The target is a Tat pathway signal sequence domain protein from Aeromicrobium.

Target sequence: MRSSARIAAALVSTAFAVSATATGAFAQSTTVKDKASDVIAYADDNDQNGTVLGYAESIASGADLRSVTVDHGKTNVTLTIKFADLQNTTAVSVAFRPDAKKRPNRVLANTGRASGVVFDTDGEARCTVKLKTRPGRSGSIKATVKRSCLGSPDKIRVSVAAVSLGDDGRLRVDSLSKGDPRRPVYTKALKAS

Starting nanobody, numbered sequentially along the chain: QVQLQESGGGLVQAGGSLRVSCAASGRNVDILWMAWFRQAPGKEREFLAAMDSDGSAKYGDSVRGRFTISRDYAKNSVDLQLDGLRPEDTAVYYCAAYELTSFSVSRVFFEYWGQGTQVTVSS

A model of the two together, with the target as the first chain:
């Protein structure tokens, strides 16, 4: 006997209003978490997909980002970058994008240095950045960047990538991206206050 | 731009030692990751050693204990001391550098390469 096909028929379109409340449209600060241990190792620029490291290898790489907290203060932008296991070989590149501008300023910070450097869109060193680093398991880098070094922007968006060098000569990369860490993902706009 | 120039290659007998050097220009070695690779005919390029910007060293498994990487700030160079050389160490030795001050992490491998220096180990 053929099945009685009940026609799942008329879907009634219901318009529902989702009230988007504009609650202080721009926050001063945000935290972005990344609990996945999925650091990617790349053999060369042609290695489009890389090799996803397993859980233990991602932690041991020193590039396994766990969270990034950004605070856009009146005088300083403060970043707190947390890792599964912060290694001496870990380096961090932070991109700061003012609102409509396409080219970011960058901060380079290495583990074990007291200072990072702000580079402008032309690659010129502009300012030193105070760093406070806690190495090891659940380690962190705190960077304090004078807002004036970034051109005193009203709003910023921030992207972070961590990179370390493996014993096999591969670069191990993690970022705020959920997929390809080479494609930068920026935070929401954060207003100075 | 970073330019890299290797030197110090040559012919040496098995059991001997050699020091290869990589001079960098355009950037100080303290803001670069610098590495040594080698490639023998018909083989894939092999990672040997690296010096990150804070002076930390890493070594590939095949050369750990025999090769020593060091940094010379006065010469703005990274050197590789090759000890206990064997005929199978015969290769072109390449210096490479990665600069984190680049504006994108889309560059996920060493950006700058020297021309290489030949090391030949006779039996």
């Amino acid at each position: 006997m053929r099945s009685s096909a009940r026609i799942a028929a008329a879907l009634v379109s219901t318009a529902f209003a989702v009230s988007a409340t504009a609650t202080g449209a721009f926050a001063q600060s945000t935290t972005v978490k990344d609990k996945a241990s999925d650091v990617i190792a790349y053999a060369d620029d042609n290695d489009q997909n890389g090799t996803v490291l397993g859980y233990a290898e991602s932690i041991a790489s020193g590039a396994d980002l766990r969270s990034v907290t950004v605070d856009h203060g009146k005088t300083n932008v403060t970043l707190t970058i947390k890792f599964a296991d912060l290694q001496n070989t870990t380096a961090v590149s932070v991109a700061f994008r003012p609102d409509a501008k396409k080219r970011p300023n960058r901060v380079l910070a290495n583990t074990g240095r007291a200072s990072g450097v702000v580079f402008d869109t032309d690659g010129e060193a502009r300012c030193t950045v105070k760093l406070k680093t806690r190495p090891g398991r659940s380690g962190s880098i705190k960077a304090t960047v004078k807002r004036s070094c970034l051109g005193s922007p009203d709003k910023i968006r921030v992207s972070v990538a961590a990179v370390s060098l493996g014993d096999d000569g591969r670069l191990r990369v993690d970022s705020l991206s959920k997929g390809d860490p080479r494609r930068p993902v920026y935070t929401k706009a954060l207003k100075a206050s | 731009q970073v330019q890299l120039q290797e030197s110090g290659g040559g012919l040496v007998q098995a059991g001997g030692s050699l020091r290869v050097s990589c001079a960098a220009s355009g950037r100080n070695v303290d803001i670069l990751w610098m590495a040594w690779f080698r490639q023998a005919p018909g083989k894939e390029r092999e990672f040997l050693a690296a010096m990150d910007s804070d002076g930390s060293a890493k070594y590939g498994d095949s050369v750990r204990g025999r090769f020593t990487i060091s940094r010379d700030y006065a010469k703005n160079s990274v050197d590789l001391q090759l000890d206990g050389l064997r005929p199978e160490d015969t290769a072109v030795y390449y210096c490479a550098a990665y600069e984190l001050t680049s504006f994108s992490v889309s560059r996920v491998f060493f950006e700058y390469w020297g021309q290489g220096t030949q090391v030949t180990v006779s039996s």

All structures and binding effects here are computed predictions, not measurements.

## Step 1: V29N/L100F

In the binder, Val29 (CDR1) has no stable contact, while Leu100 (CDR3) rests on target Ala91 and Leu108. Predicted affinity is higher with the pair, which becomes the parent. Phe100 keeps both contacts and adds target Val92, Ser93 and Val163, whereas Asn29 only grazes the target. The larger ring probably covers these strands better, though neither substitution is tested alone.

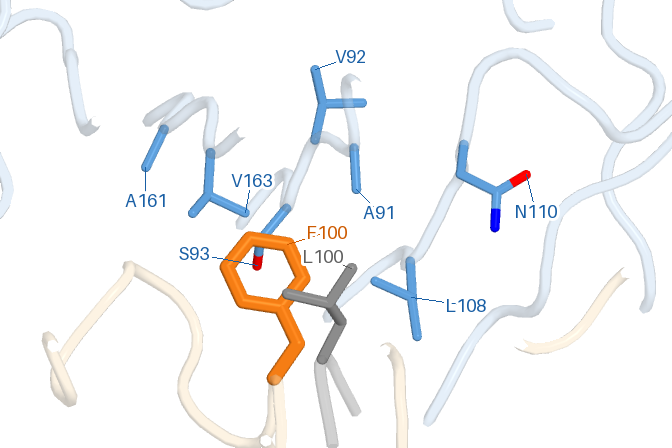
L100F near target Ala91, Val92, Ser93 and Val163, with the old side chain gray, the new one orange and target residues blue. Only one of the repeated predictions is pictured each time, with dashes for its possible hydrogen bonds; some don't hold up in repeat predictions, and the text doesn't count them.

## Step 2: L32M/D54E

Binder Leu32 (CDR1) lies against target Ala91, and Asp54 (CDR2) against target Arg113. Predicted affinity is essentially unchanged, so the parent stays. Met32 keeps its contact and Glu54 forms a salt bridge with Arg113, but binder Phe100 loses target Val92 and Ser93, perhaps offsetting the gain.

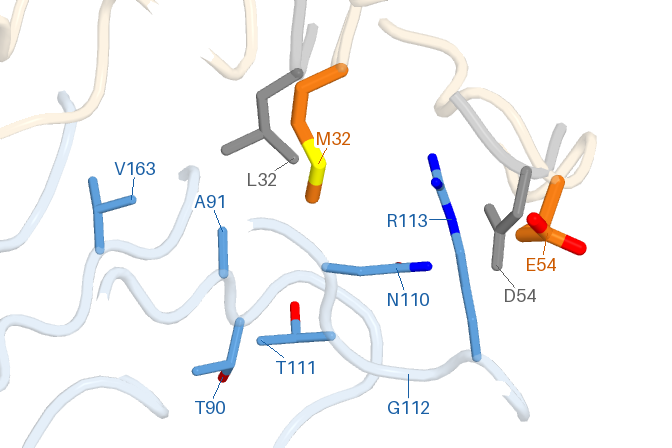
L32M/D54E with target Ala91, Asn110 and Arg113.

## Step 3: W33Y/K58D

Binder Trp33 (CDR1) sits on target Leu165. Lys58 (CDR2) lies along target Leu165 to Asp167, hydrogen-bonding to the Leu165 backbone and forming a salt bridge with Asp167. Predicted affinity is far lower, and the variant is dropped. No reliable pose emerges. Placing an acid beside Asp167 and shrinking the aromatic ring could each contribute.

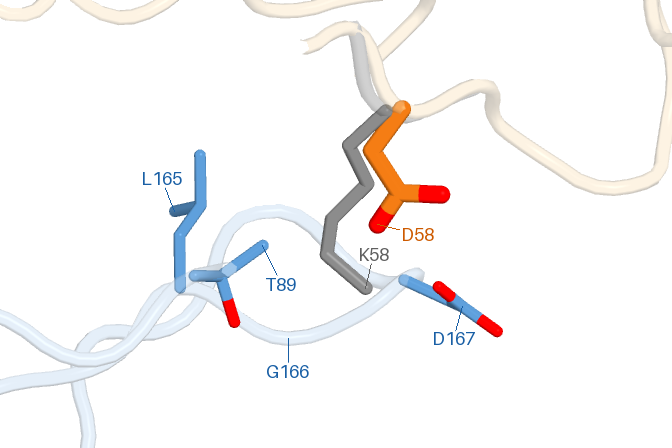
K58D overlaid on the parent's pose, beside target Leu165, Gly166 and Asp167.

## Step 4: L32I/S102R

Binder Leu32 contacts target Ala91, and Ser102 (CDR3) makes a backbone hydrogen bond to target Arg106. The pair leaves predicted affinity about level and is not kept. Ile32 only brushes Ala91 and Arg102 finds no lasting partner, suggesting that neither original contact is critical.

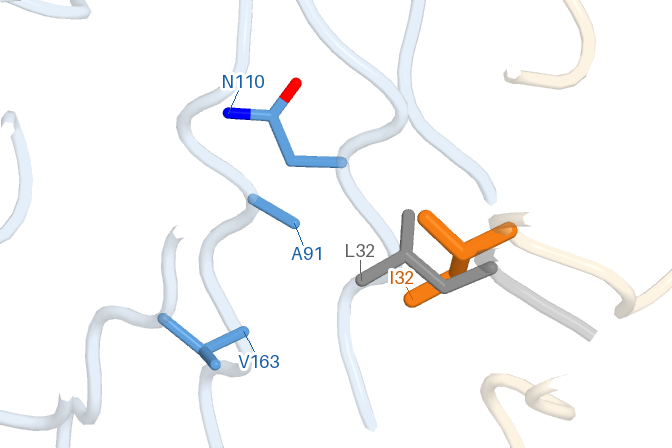
L32I near target Ala91, Asn110 and Val163.

## Step 5: L32Y/Y59D

Binder Leu32 again starts on target Ala91, while Tyr59 (CDR2) skims target Asp167. With predicted affinity similar, the parent stands. Tyr32 retains Ala91 and adds a hydrogen bond to target Asn110, and Asp59 stays marginal. Position 32 seems to tolerate varied side chains.

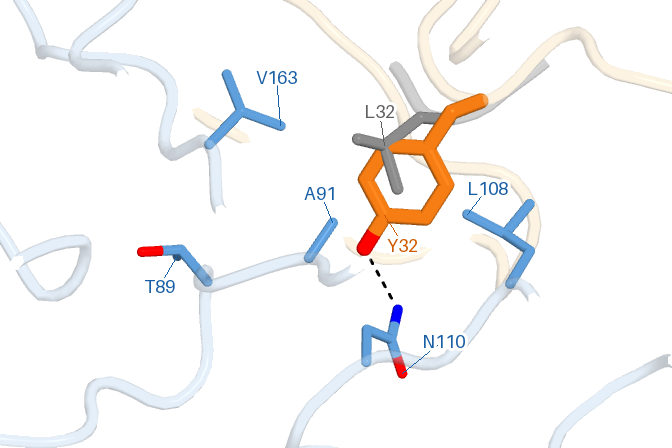
L32Y near target Ala91 and Asn110.

## Step 6: Y59T/F109Y

Binder Tyr59 hardly reaches target Asp167, and Phe109 (CDR3) leans on target Ala43 and Asp44. Predicted affinity holds steady, and neither substitution is retained. Thr59 remains peripheral, while Tyr109 lies against Asp44 and Asp45, apparently trading one contact for another.

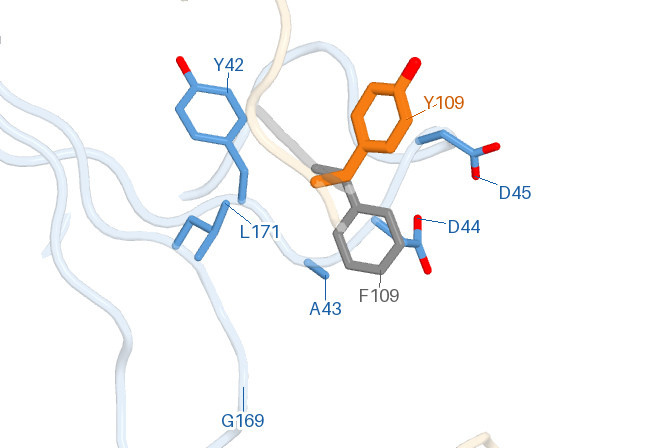
F109Y beside target Ala43, Asp44 and Asp45.

## Step 7: D54G/S104R

Binder Asp54 contacts target Arg113, and Ser104 (CDR3) grazes target Ser93, Ala161 and Arg182. There is no clear change in predicted affinity or replacement of the parent. Gly54 just brushes target Gly112, Arg104 has no stable partner, and binder Arg64 loses its salt bridge to target Asp167. The lost contacts look dispensable.

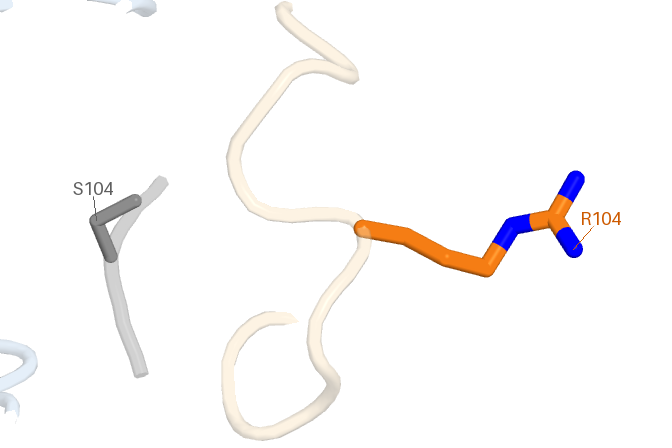
S104R with the old binder overlaid on the new pose and no target residue close enough to draw.

## Step 8: D30E/D52Y

Binder Asp30 (CDR1) rests on target Phe119, and Asp52 (CDR2) lightly touches target Asn110. Predicted affinity matches the parent's, so both are left behind. Glu30 keeps Phe119, and Tyr52 reaches target Thr89 and Leu165. Binder Lys58 now sits near target Arg172, where repulsion may cancel the added packing.

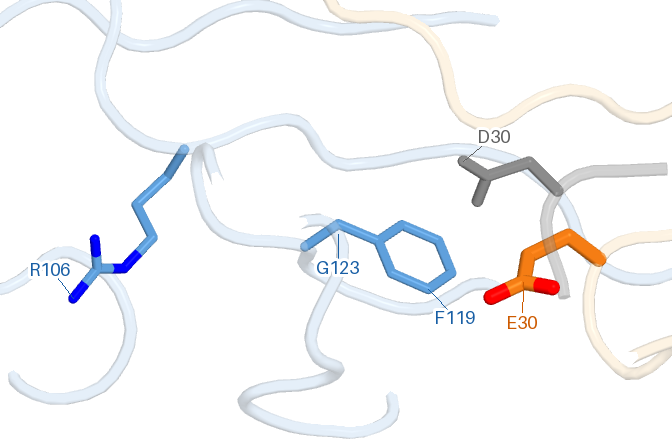
D30E near target Arg106, Phe119 and Gly123.

## Step 9: F103L/S106Y

In the binder's CDR3, Phe103 skims target Arg106 and Ser106 skims target Arg182. The parent remains, as predicted affinity hardly moves. Leu103 has no stable contact, while Tyr106 hydrogen-bonds to target Ser159 and meets Ala161, Arg182 and Pro184. Binder Arg64 again loses its salt bridge, so gains and losses may balance.

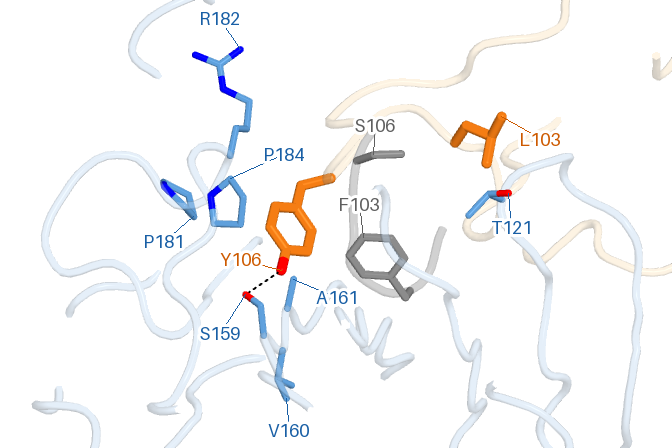
F103L/S106Y near target Ser159, Ala161, Arg182 and Pro184, with the old binder overlaid on the new pose.

## Step 10: S102I/F110K

Binder Ser102 has its backbone hydrogen bond to target Arg106, and Phe110 (CDR3) lies on target Leu165. This pair gives higher predicted affinity and becomes the parent.

Ile102 touches the target only lightly and Lys110 has no stable contact, but the pose shifts. In the binder's framework, Phe37 now meets target Gly169 and Arg45 forms a salt bridge with target Asp44, while some other contacts disappear. The benefit may come from this reseating, and cannot be assigned to either substitution.

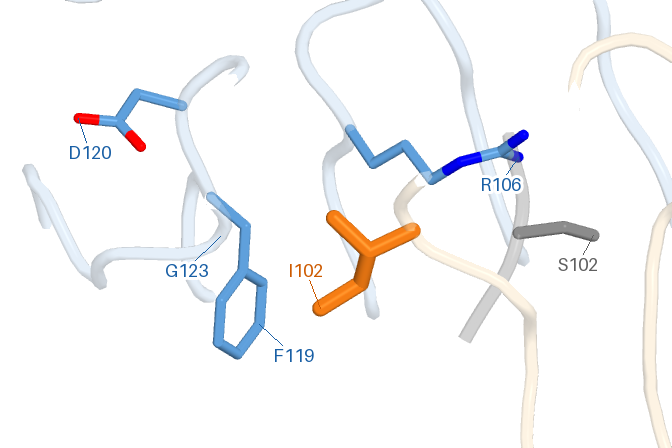
S102I near target Arg106, Phe119, Asp120 and Gly123.

## Step 11: K58T/T101S

Binder Lys58 still holds target Leu165 to Asp167, while Thr101 (CDR3) has no regular partner. Predicted affinity comes out about equal, and the pair is set aside. Thr58 keeps only packing against Asp167, but Ser101 gains a backbone hydrogen bond to target Arg106, possibly compensating.

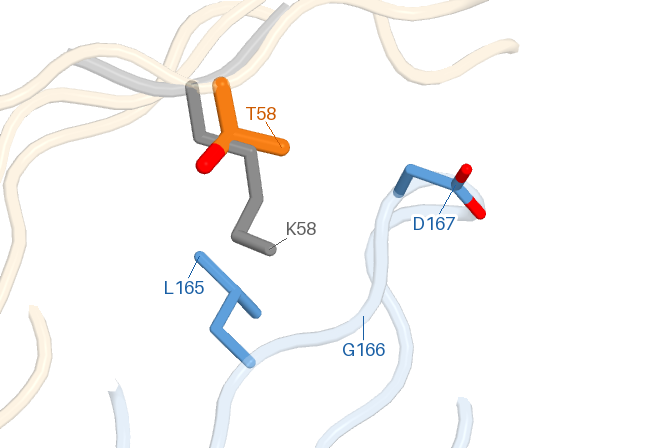
K58T, made together with T101S, beside target Leu165, Gly166 and Asp167.

## Step 12: S53D/K58I

Binder Ser53 (CDR2) makes no stable contact, and Lys58 has its hydrogen bond and salt bridge at target Leu165 and Asp167. Little changes in predicted affinity, so the parent carries on. Ile58 touches both residues without the polar bonds. Asp53 may make up the difference by hydrogen-bonding to target Asn110 and pairing with Arg113.

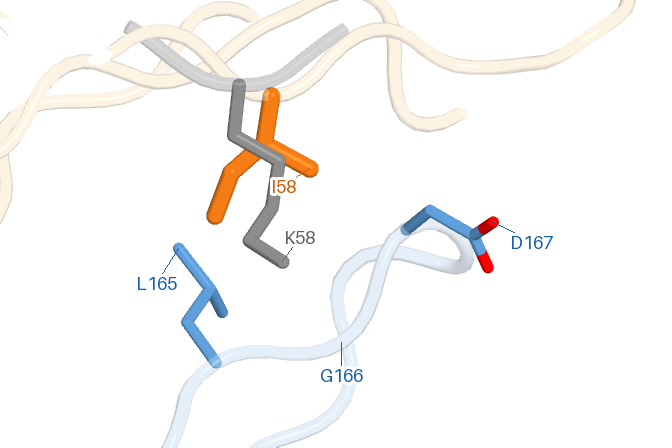
K58I beside target Leu165, Gly166 and Asp167.

## Step 13: K58T

Here binder Lys58, bonded to target Leu165 and Asp167, is replaced alone. Predicted affinity is lower, and the lysine stays. Thr58 merely rests against Asp167, presumably lacking the reach and charge for the old bonds. This supports the idea that the accompanying substitutions masked a loss in steps 11 and 12.

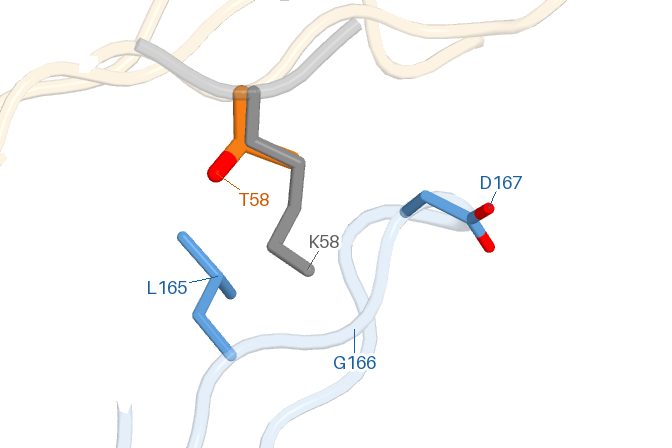
K58T alone, beside target Leu165, Gly166 and Asp167.

## Step 14: I31V

Binder Ile31 (CDR1) has no consistent target contact. The substitution is neutral for predicted affinity and is not adopted. Val31 also lacks a partner, so the missing carbon probably matters little.

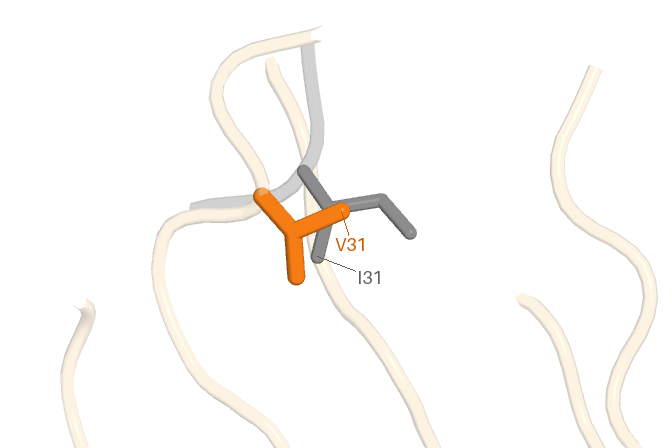
I31V, with no target residue close enough to draw.

## Step 15: S106R

Binder Ser106 now grazes target Arg182, Arg183 and Pro184. Predicted affinity stays where it was, as does the parent. Arg106 brushes the same residues, probably too loosely for the like charges to cost much.

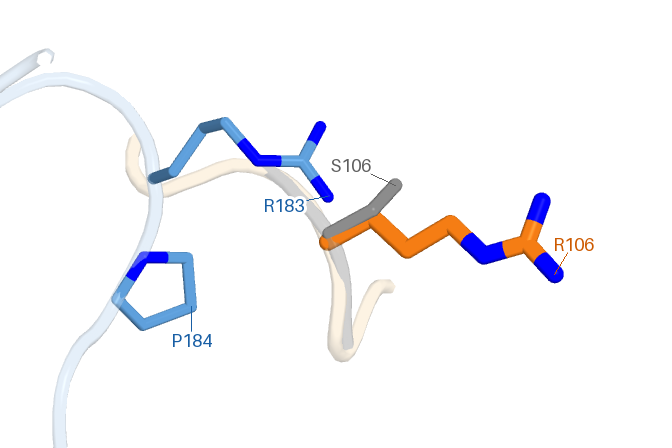
S106R near target Arg183 and Pro184.

## Step 16: D54W

In this parent, binder Asp54 has no stable contact. Tryptophan makes no appreciable difference to predicted affinity and is passed over. Trp54 lies against target Asn110 and Arg113, but with glutamate and glycine also tolerated here, the position seems to contribute little.

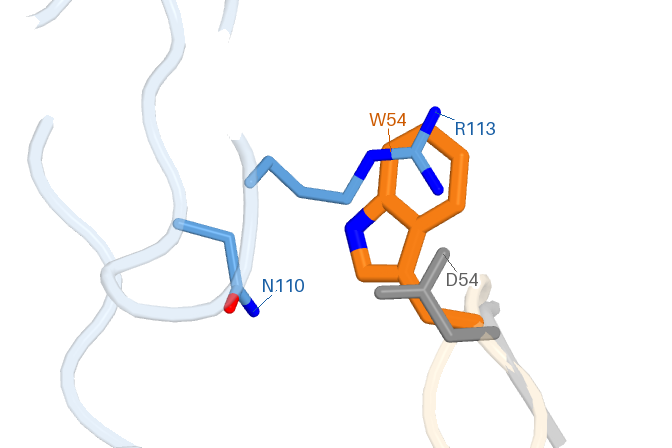
D54W beside target Asn110 and Arg113.

## Step 17: F103R

Binder Phe103 now rests on target Thr121. Predicted affinity is higher with arginine, which is kept. Binder Arg103 lies against target Asp122. A positive charge plausibly suits this acidic loop, although no salt bridge is modelled.

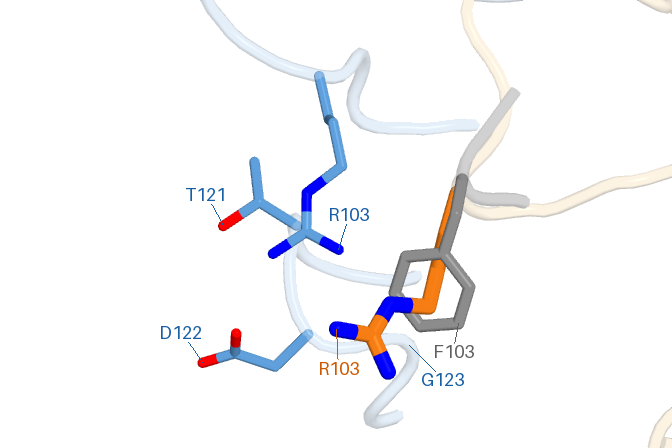
F103R near target Thr121, Asp122 and Gly123.

## What the target wants

The best design carries V29N/L100F/S102I/F103R/F110K. Its predicted affinity is far higher than the starting nanobody's, and its interface is confidently modelled.

Final sequence: QVQLQESGGGLVQAGGSLRVSCAASGRNNDILWMAWFRQAPGKEREFLAAMDSDGSAKYGDSVRGRFTISRDYAKNSVDLQLDGLRPEDTAVYYCAAYEFTIRSVSRVFKEYWGQGTQVTVSS

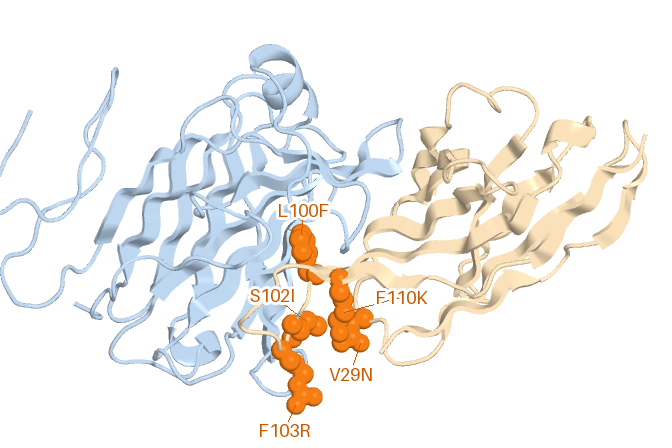
The final complex, with the target pale blue, the binder pale orange and side chains that differ from the start shown as orange spheres.

The predictions favor aromatic cover over the target's hydrophobic strands. Binder Trp33 covers target Val163 to Leu165 and Leu171, Phe100 spans Ala91 to Ser93 and Val163, and Phe109 meets Val163, Leu171 and Val173. Binder Tyr98 adds packing on target Leu171, while framework Phe37 and Phe47 rest on the loop around target Gly169. Nonpolar Ile102 and Val108 contact target Phe119 and Pro184, respectively, though none of these roles is tested in isolation.

The target's acidic loops appear to suit long, positive side chains: binder Lys58 at Asp167, Arg45 at Asp44 and Arg103 at Asp122. Single substitutions support Lys58 and Arg103 most directly.

The predictions argue against removing Lys58 without compensation, and especially against combining an acid there with a smaller ring at position 33. Binder positions 31, 32, 54, 59 and 106 look permissive, and extra contacts at 32, 54 and 106 bring no clear predicted gain.